# A nanobody against a FeoA-like domain protein, one replacement at a time

The target is the ferrous iron transporter FeoA-like domain-containing protein from Bacillota, and the binder is a nanobody. Both are numbered sequentially along the chains shown here.

Target sequence: MSLSEIQIGQEATVRKIDLNLQTMHRLRALGMLEGTKVKVIQKKKNGTLVINLRGTRFALGKQISQNIEVSV

Starting nanobody: QVQLAETGGGLVQPGGARTLSCAASESVSSFLIMGWYRQAPGKPRELVAEINIFGDTNYGDSLKGRFTISRDNAANTVNLQMNNLAPEDTALYYCNAARPRDDGILDYWGQGTQVTVSS

Predicted structure:
């Protein structure tokens, strides 16, 4: 399932990031790796997700969140 | 209107050292990642060093052990210490900062500062 399908308040585990190499490197540089736990804090009406990663909140657009495979 | 201003470039002798500084028009803590890239004539732009909001650092493979990136929140700068410089380090050095946006990750770039190592 994709990160964009996770309910608000749920924690998910990253399984695969299926994005272009540049974006993937940016996310990996933030510590978003396979096995990393992330929590969905908010979903905006335009499809943007606010997530918590390592205690820091930031937004991911729908093009990014739809292509991050996760497990619960 | 994020602006990044590089300083510290110039002419340096082989084996010398130099510190580059990048000042941002916004708090450096507002970016997920800040870093330094370089481009020599006829070559692609390559990563030199980057630091994320957690303090983790990454370096370009060819720069092993000679370069150090740091964030100075009090001065609102990201600094690159370069040691044991060689002619192959001659390049235009760019500050980079990245933050999320609704449909991707947005990069900001400085104008660049030239570092020239005499041959």
């Amino acid at each position: 399932m994709s990160l964009s399908e996770i309910q608000i308040g749920q924690e998910a585990t990253v399984r695969k990031i299926d994005l272009n190499l540049q974006t993937m490197h940016r996310l990996r540089a933030l510590g978003m790796l396979e096995g990393t736990k992330v929590k969905v804090i908010q979903k905006k009406k335009n499809g943007t997700l606010v997530i918590n990663l390592r205690g820091t909140r930031f937004a991911l657009g729908k093009q990014i969140s739809q292509n991050i495979e996760v497990s619960v | 209107q994020v602006q990044l201003a590089e300083t510290g470039g110039g002419l340096v002798q082989p084996g010398g050292a130099r510190t580059l500084s990048c000042a941002a028009s916004e708090s450096v803590s507002s970016f997920l990642i800040m870093g330094w890239y370089r481009q020599a004539p006829g070559k692609p732009r390559e990563l030199v060093a980057e630091i994320n909001i957690f303090g983790d650092t990454n370096y370009g493979d060819s720069l092993k052990g000679r370069f150090t990136i740091s964030r100075d929140n009090a001065a609102n700068t990201v600094n690159l210490q370069m040691n044991n410089l060689a002619p192959e380090d001659t390049a235009l050095y760019y500050c980079n900062a990245a933050r999320p946006r609704d449909d991707g990750i947005l990069d900001y770039w400085g104008q660049g500062t030239q570092v020239t190592v005499s041959s």

Every structure and every binding effect below is computed, not measured in a laboratory, and any of them could be wrong.

1. The first round makes two replacements in the nanobody, I33T in CDR1 and I53L in CDR2. In the starting design, I33 packs against R26 and L30 on a helix of the target, while I53 packs against T56 on a neighboring strand. T33 would be smaller and more polar than isoleucine; L53 would stay greasy but change shape. Predicted binding is greatly reduced, so the starting design remains the running best. The model gives no trustworthy placement for the new side chains, so their contacts can't be read. Putting a polar group at a greasy contact may be part of the problem, but the two changes came together and neither can be blamed alone.

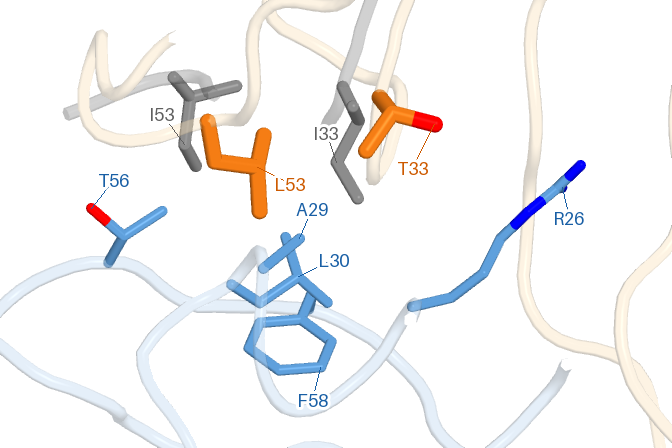
I33T and I53L in close-up, with the old side chains in gray, the new ones in orange, and target residues R26, A29, L30, T56 and F58 in blue. These views use one predicted model apiece and draw its polar contacts as dashes; a bond that most other predictions lack is treated as absent in the text.

2. The second round tries D56E in CDR2. D56 forms a salt bridge with the target's R54, which sits in a loop. Glutamate carries the same negative charge on a side chain one carbon longer. Against the running best, predicted binding is unchanged, and D56 stays. E56 is modelled making the same salt bridge with R54. The likely reason is simple: the charge that pairs with the arginine is kept, and the extra length seems to be tolerated.

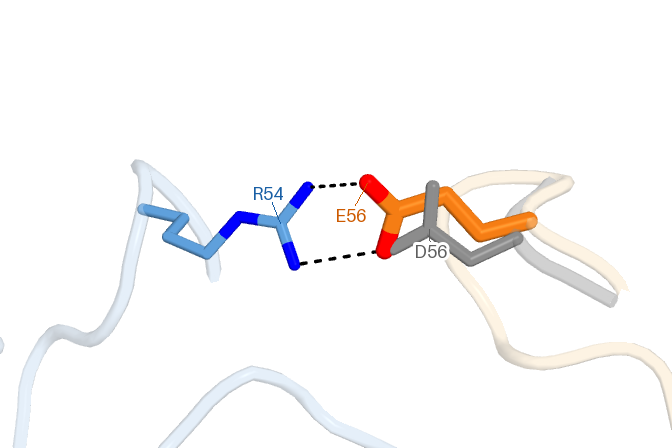
D56E in close-up, with target residue R54.

3. Next come N52V in CDR2 and G104V in CDR3, made together. The side chain of N52 hydrogen-bonds to the backbone of the target's A29, near the end of the helix. G104 sits close to I64 on another helix, with very little contact. Valine brings a branched, greasy side chain to both places. The predicted effect is strongly negative, and the running best stands. The pose is too uncertain to show what either valine touches. One plausible cause is that valine's side chain can't form the hydrogen bond that asparagine made, but the added bulk at position 104 could also contribute, and this round can't separate them.

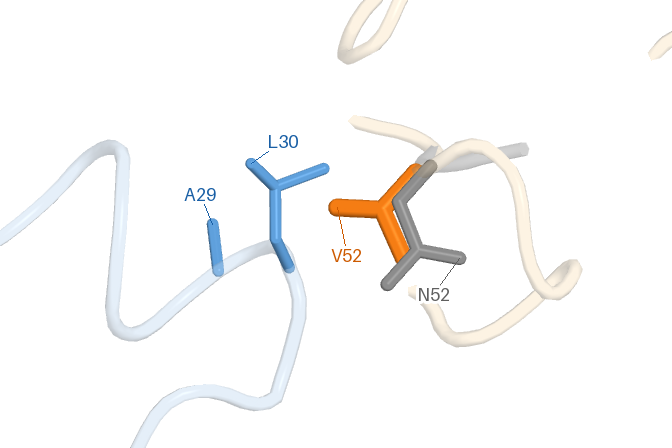
N52V in close-up, laid onto the pose of the earlier design, with target residues A29 and L30.

4. Position 56 comes up again, this time as D56S. The starting point is the same salt bridge between the nanobody's D56 and the target's R54. Serine is small and polar, but has no charge. This variant is a much poorer predicted binder than the running best, which keeps its aspartate. No reliable contacts can be assigned to S56. Set beside D56E, which kept the charge and held its ground, the result suggests that a negative charge facing R54 matters more here than polarity alone.

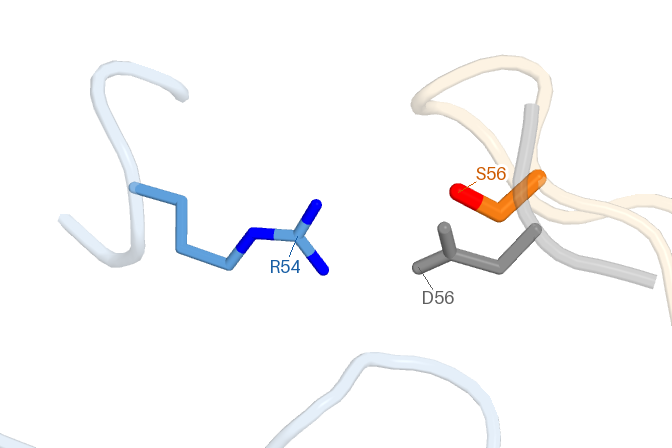
D56S in close-up, with target residue R54.

5. The fifth round replaces a small acid with a large aromatic: D102W in CDR3. D102 lies near the target's N46, T48, G61 and K62, but its contacts there are slight. Predicted binding is about the same as for the running best, so D102 is retained. W102 also makes only light contact, now with T48, G61, K62 and Q63, and elsewhere the nanobody's F54 gains packing against the target's L53. A reasonable inference is that a side chain so loosely engaged has little to lose, and that tryptophan's size finds no firm hold to repay the change.

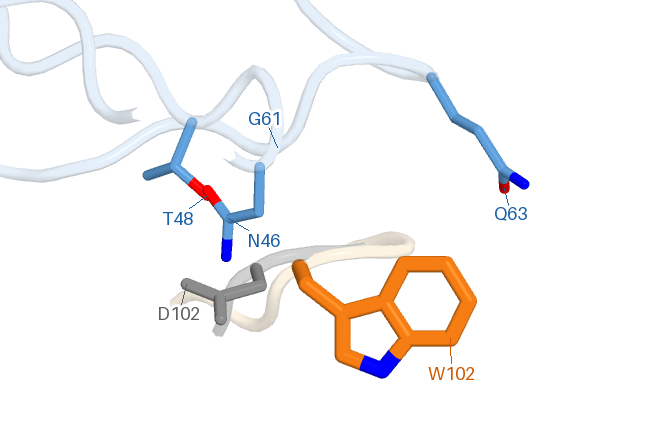
D102W in close-up, with target residues N46, T48, G61 and Q63.

6. F54G, in CDR2, removes an aromatic side chain entirely. F54 packs against the target's R54 and T56. (The shared number is a coincidence: one residue belongs to the nanobody, the other to the target.) Predicted binding falls sharply, and F54 stays in the running best. The model offers no dependable position for G54. Glycine has no side chain with which to replace the phenylalanine's packing, which probably accounts for much of the loss; its greater backbone flexibility might add to it.

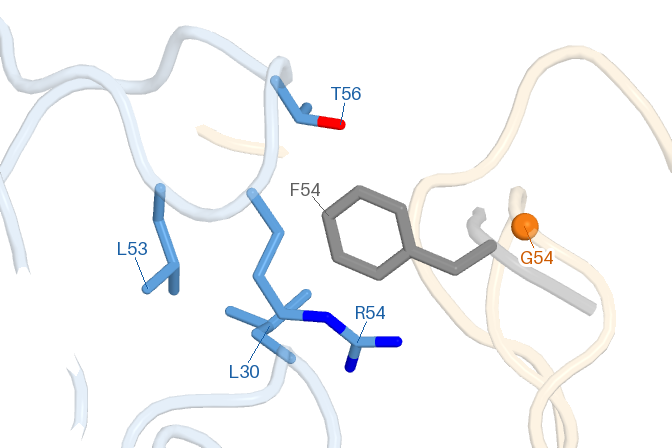
F54G in close-up, with target residues L30, L53, R54 and T56.

7. Attention returns to CDR1 with L32E. L32 packs against L30 and F58, two greasy residues of the target. Glutamate is similar in length but negatively charged. It makes a poorer predicted binder, a plain loss though not among the largest, and the running best is unchanged. Where E32 would settle is unclear from the model. The probable trouble is that a charged group is poorly suited to a patch formed by leucine and phenylalanine.

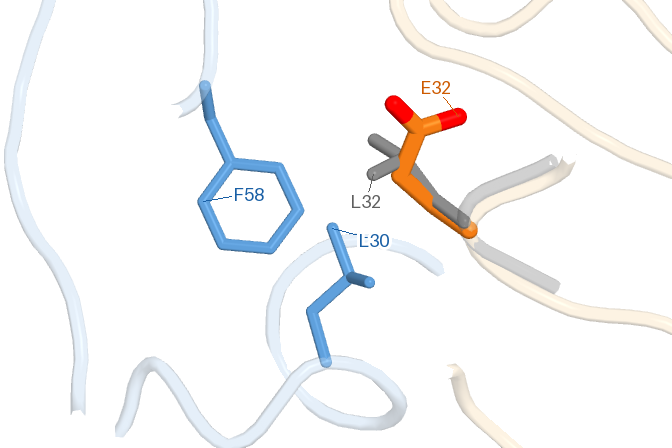
L32E in close-up, with target residues L30 and F58.

8. Two CDR3 replacements are made together: N96Q and G104E. N96 hydrogen-bonds to the target's R26, while G104 lies at the fringe of the interface beside I64. Q96 keeps the same chemical group on a longer side chain, and E104 introduces a negative charge. Predicted binding is improved, and the pair is carried forward as the new running best. Surprisingly, neither new side chain does much itself: Q96 makes slight contact with R26, and E104 with I64. The visible gain is at their neighbor D103, which now packs against G61 and uses its side chain to hydrogen-bond to the backbone of K62 and Q63. The CDR3 loop may have resettled to allow this, but the round doesn't show which replacement is responsible.

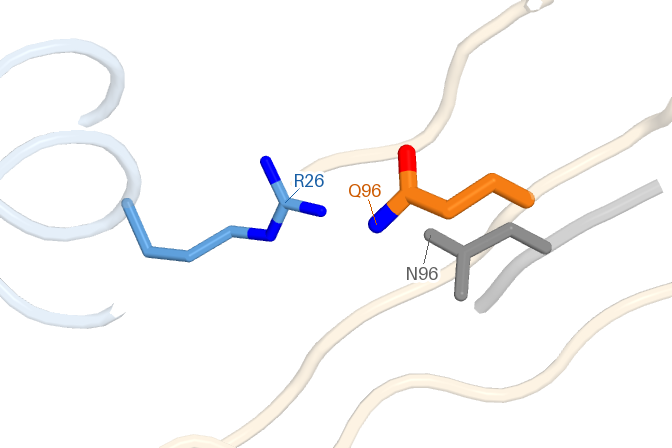
N96Q in close-up, with target residue R26.

9. D103 is now tested directly with D103M. In the running best it packs against the target's G61 and Q63, and its side chain hydrogen-bonds to the backbone of K62 and Q63. Methionine is longer, uncharged and greasy. The predicted effect is strongly negative, so D103 remains. M103 does pack against K62 and Q63, but the side-chain hydrogen bonds are gone, as is a backbone-to-backbone hydrogen bond between the neighboring D102 and the target's G61. Greasy contact apparently doesn't compensate for the lost polar ones.

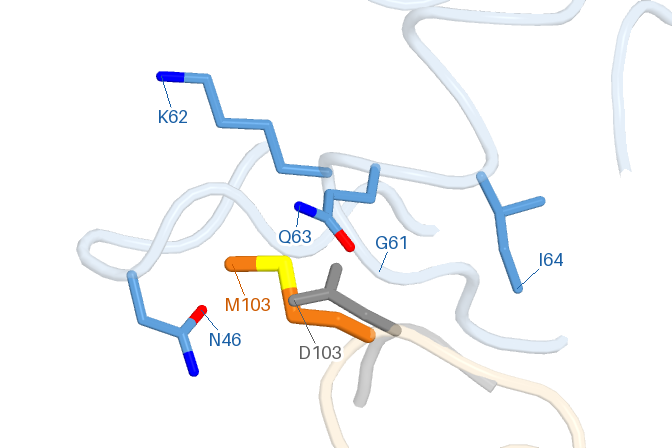
D103M in close-up, with target residues N46, G61, K62, Q63 and I64.

10. I33V trims the CDR1 isoleucine by one carbon. In the running best, I33 packs against R26 and A29 of the target's helix. Predicted binding is unchanged, and I33 is kept. V33 still packs against A29 but no longer against R26. Elsewhere, the nanobody's F54 gains packing on F58, and A98 gains packing on R26. These shifts may offset the smaller side chain, which remains greasy enough to suit the alanine.

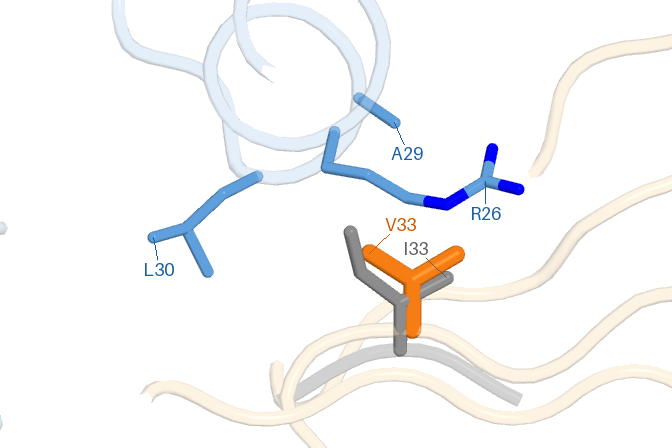
I33V in close-up, with target residues R26, A29 and L30.

11. L32I rearranges the same number of carbons into a side chain that branches closer to the backbone. L32 packs against the target's L30 and F58. The replacement gives a better predicted binder, and I32 enters the running best. It packs against the same two residues, while the nanobody's I53 and F54 both gain packing on F58; I33 loses its packing on R26. The changed shape may let the neighboring side chains gather more closely around F58, though the contacts alone don't prove it.

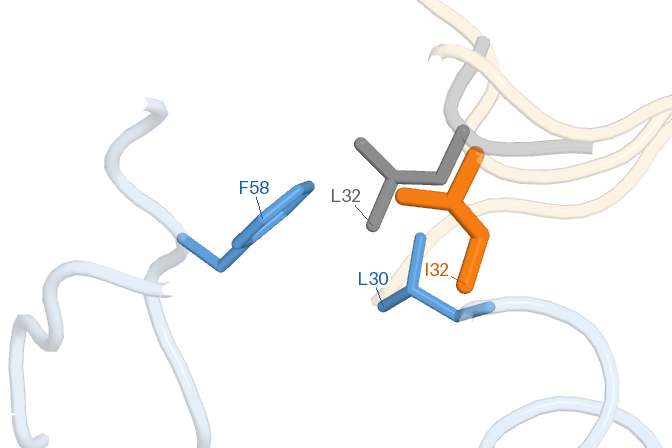
L32I in close-up, with target residues L30 and F58.

12. I33W puts the largest natural side chain at position 33. In the running best, I33 packs against the target's A29. Predicted binding is greatly reduced, and I33 stays. The modelled pose is too doubtful to say where W33 goes. Since valine was tolerated here, a likely explanation is that tryptophan is simply too bulky for the space facing this helix.

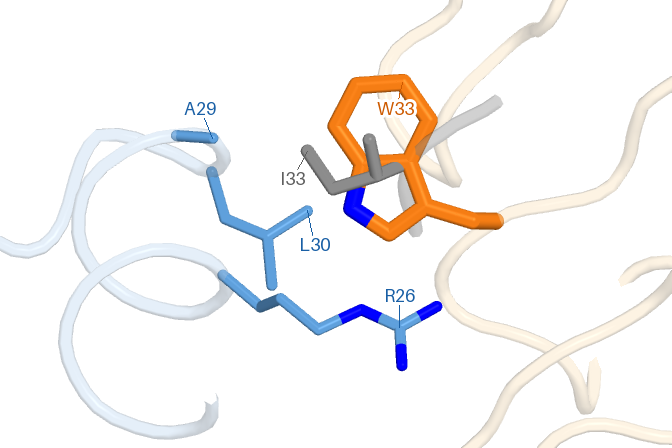
I33W in close-up, with target residues R26, A29 and L30.

13. I33V returns, now in a nanobody that carries I32 rather than L32. I33 again begins packed against A29. This time predicted binding is improved, and V33 joins the running best. V33 keeps the packing on A29, and N52 gains a side-chain hydrogen bond to the backbone of the target's L30. The same replacement made no difference before L32I, so its value seems to depend on its surroundings. A slightly smaller side chain may leave N52 better placed, but that is an inference.

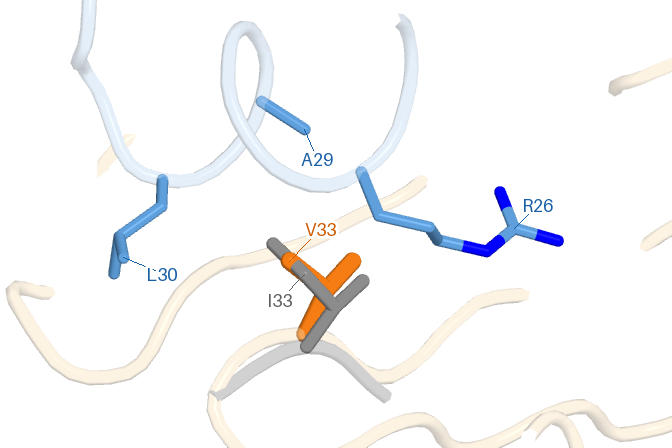
I33V, made alongside I32, in close-up with target residues R26, A29 and L30.

14. D103F offers the CDR3 aspartate's place to an aromatic ring. D103 still packs against G61 and Q63 and hydrogen-bonds to the backbone of K62 and Q63. The variant is a much poorer predicted binder, and D103 is retained. F103 only grazes G61, Q63 and I64, and the nanobody's P100 loses its packing on the target's L60. As with methionine, the likely cost is the loss of aspartate's hydrogen bonds, which a greasy side chain can't restore.

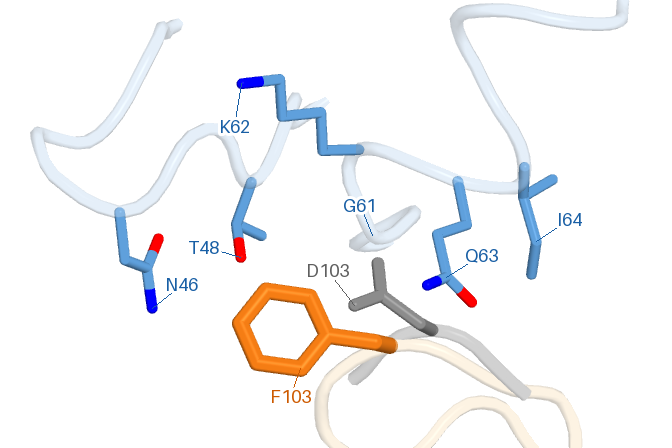
D103F in close-up, with target residues N46, T48, G61, K62, Q63 and I64.

15. I53S replaces a greasy CDR2 side chain with a small polar one. In the running best, I53 packs against the target's F58. Predicted binding drops sharply, and I53 stays. S53 lies near L30 and F58 but makes little contact with either. Serine is probably too small and too polar to replace isoleucine against this greasy surface.

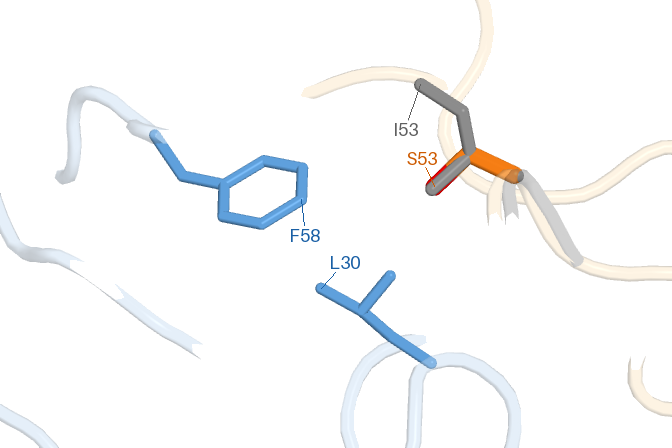
I53S in close-up, with target residues L30 and F58.

16. D107S tests an acid near the end of CDR3. D107 forms a salt bridge with the target's R26 and a hydrogen bond with Q22, both on the same helix. The predicted effect is strongly negative, and D107 remains in the running best. S107 still hydrogen-bonds to R26, but the salt bridge and the contact with Q22 are gone. Losing the negative charge opposite arginine is the likeliest reason.

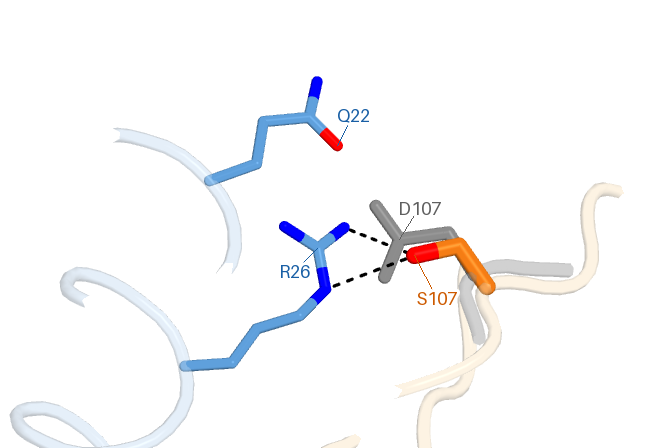
D107S in close-up, with target residues Q22 and R26.

The overall best is therefore the design from round 13, with L32I, I33V, N96Q and G104E relative to the start. Its predicted binding is far better than that of the starting nanobody.

Final nanobody: QVQLAETGGGLVQPGGARTLSCAASESVSSFIVMGWYRQAPGKPRELVAEINIFGDTNYGDSLKGRFTISRDNAANTVNLQMNNLAPEDTALYYCQAARPRDDEILDYWGQGTQVTVSS

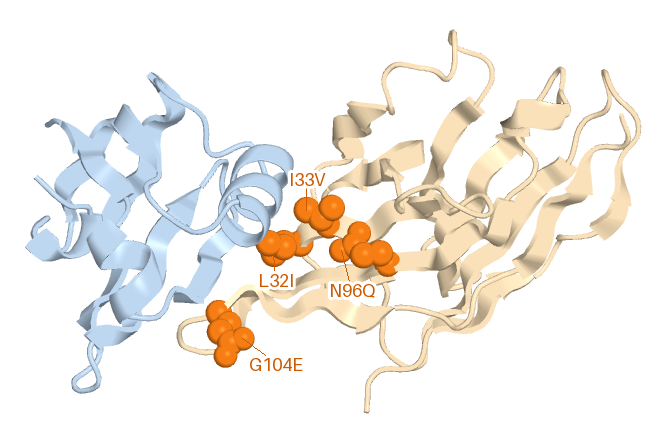
The whole final complex, with the target in pale blue, the nanobody in pale orange, and the side chains that differ from the start shown as orange spheres.

What does this target want from a binder? The predictions favor a greasy center flanked by well-placed acids. At the center, the target's A29, L30 and F58 meet the nanobody's positions 32, 33, 53 and 54. Position 32 favors isoleucine over leucine, and glutamate does worse. Position 33 suits a modest greasy side chain: valine helps once I32 is present, whereas tryptophan is costly. Isoleucine at 53 is clearly preferred to serine, and F54 to glycine. The losses with T33 and L53 came together, so neither is settled on its own.

Around that center, charge matters. Position 56 needs an acid facing R54, and either aspartate or glutamate serves. Position 107 favors aspartate facing R26 and Q22. Position 103 favors aspartate for its hydrogen bonds to the backbone of K62 and Q63; methionine and phenylalanine both fare badly. N52 makes useful-looking hydrogen bonds to the backbone of A29 and L30, but its one test was paired with a change at 104. Q96 and E104 are favored as a pair, with their separate shares unknown, while position 102 appears tolerant.

The predictions therefore advise against putting charge or small polar groups into the greasy center, removing acids that face the arginines, or trading D103's hydrogen bonds for greasy bulk. They also suggest retesting a neutral replacement after its neighbors change, as I33V shows.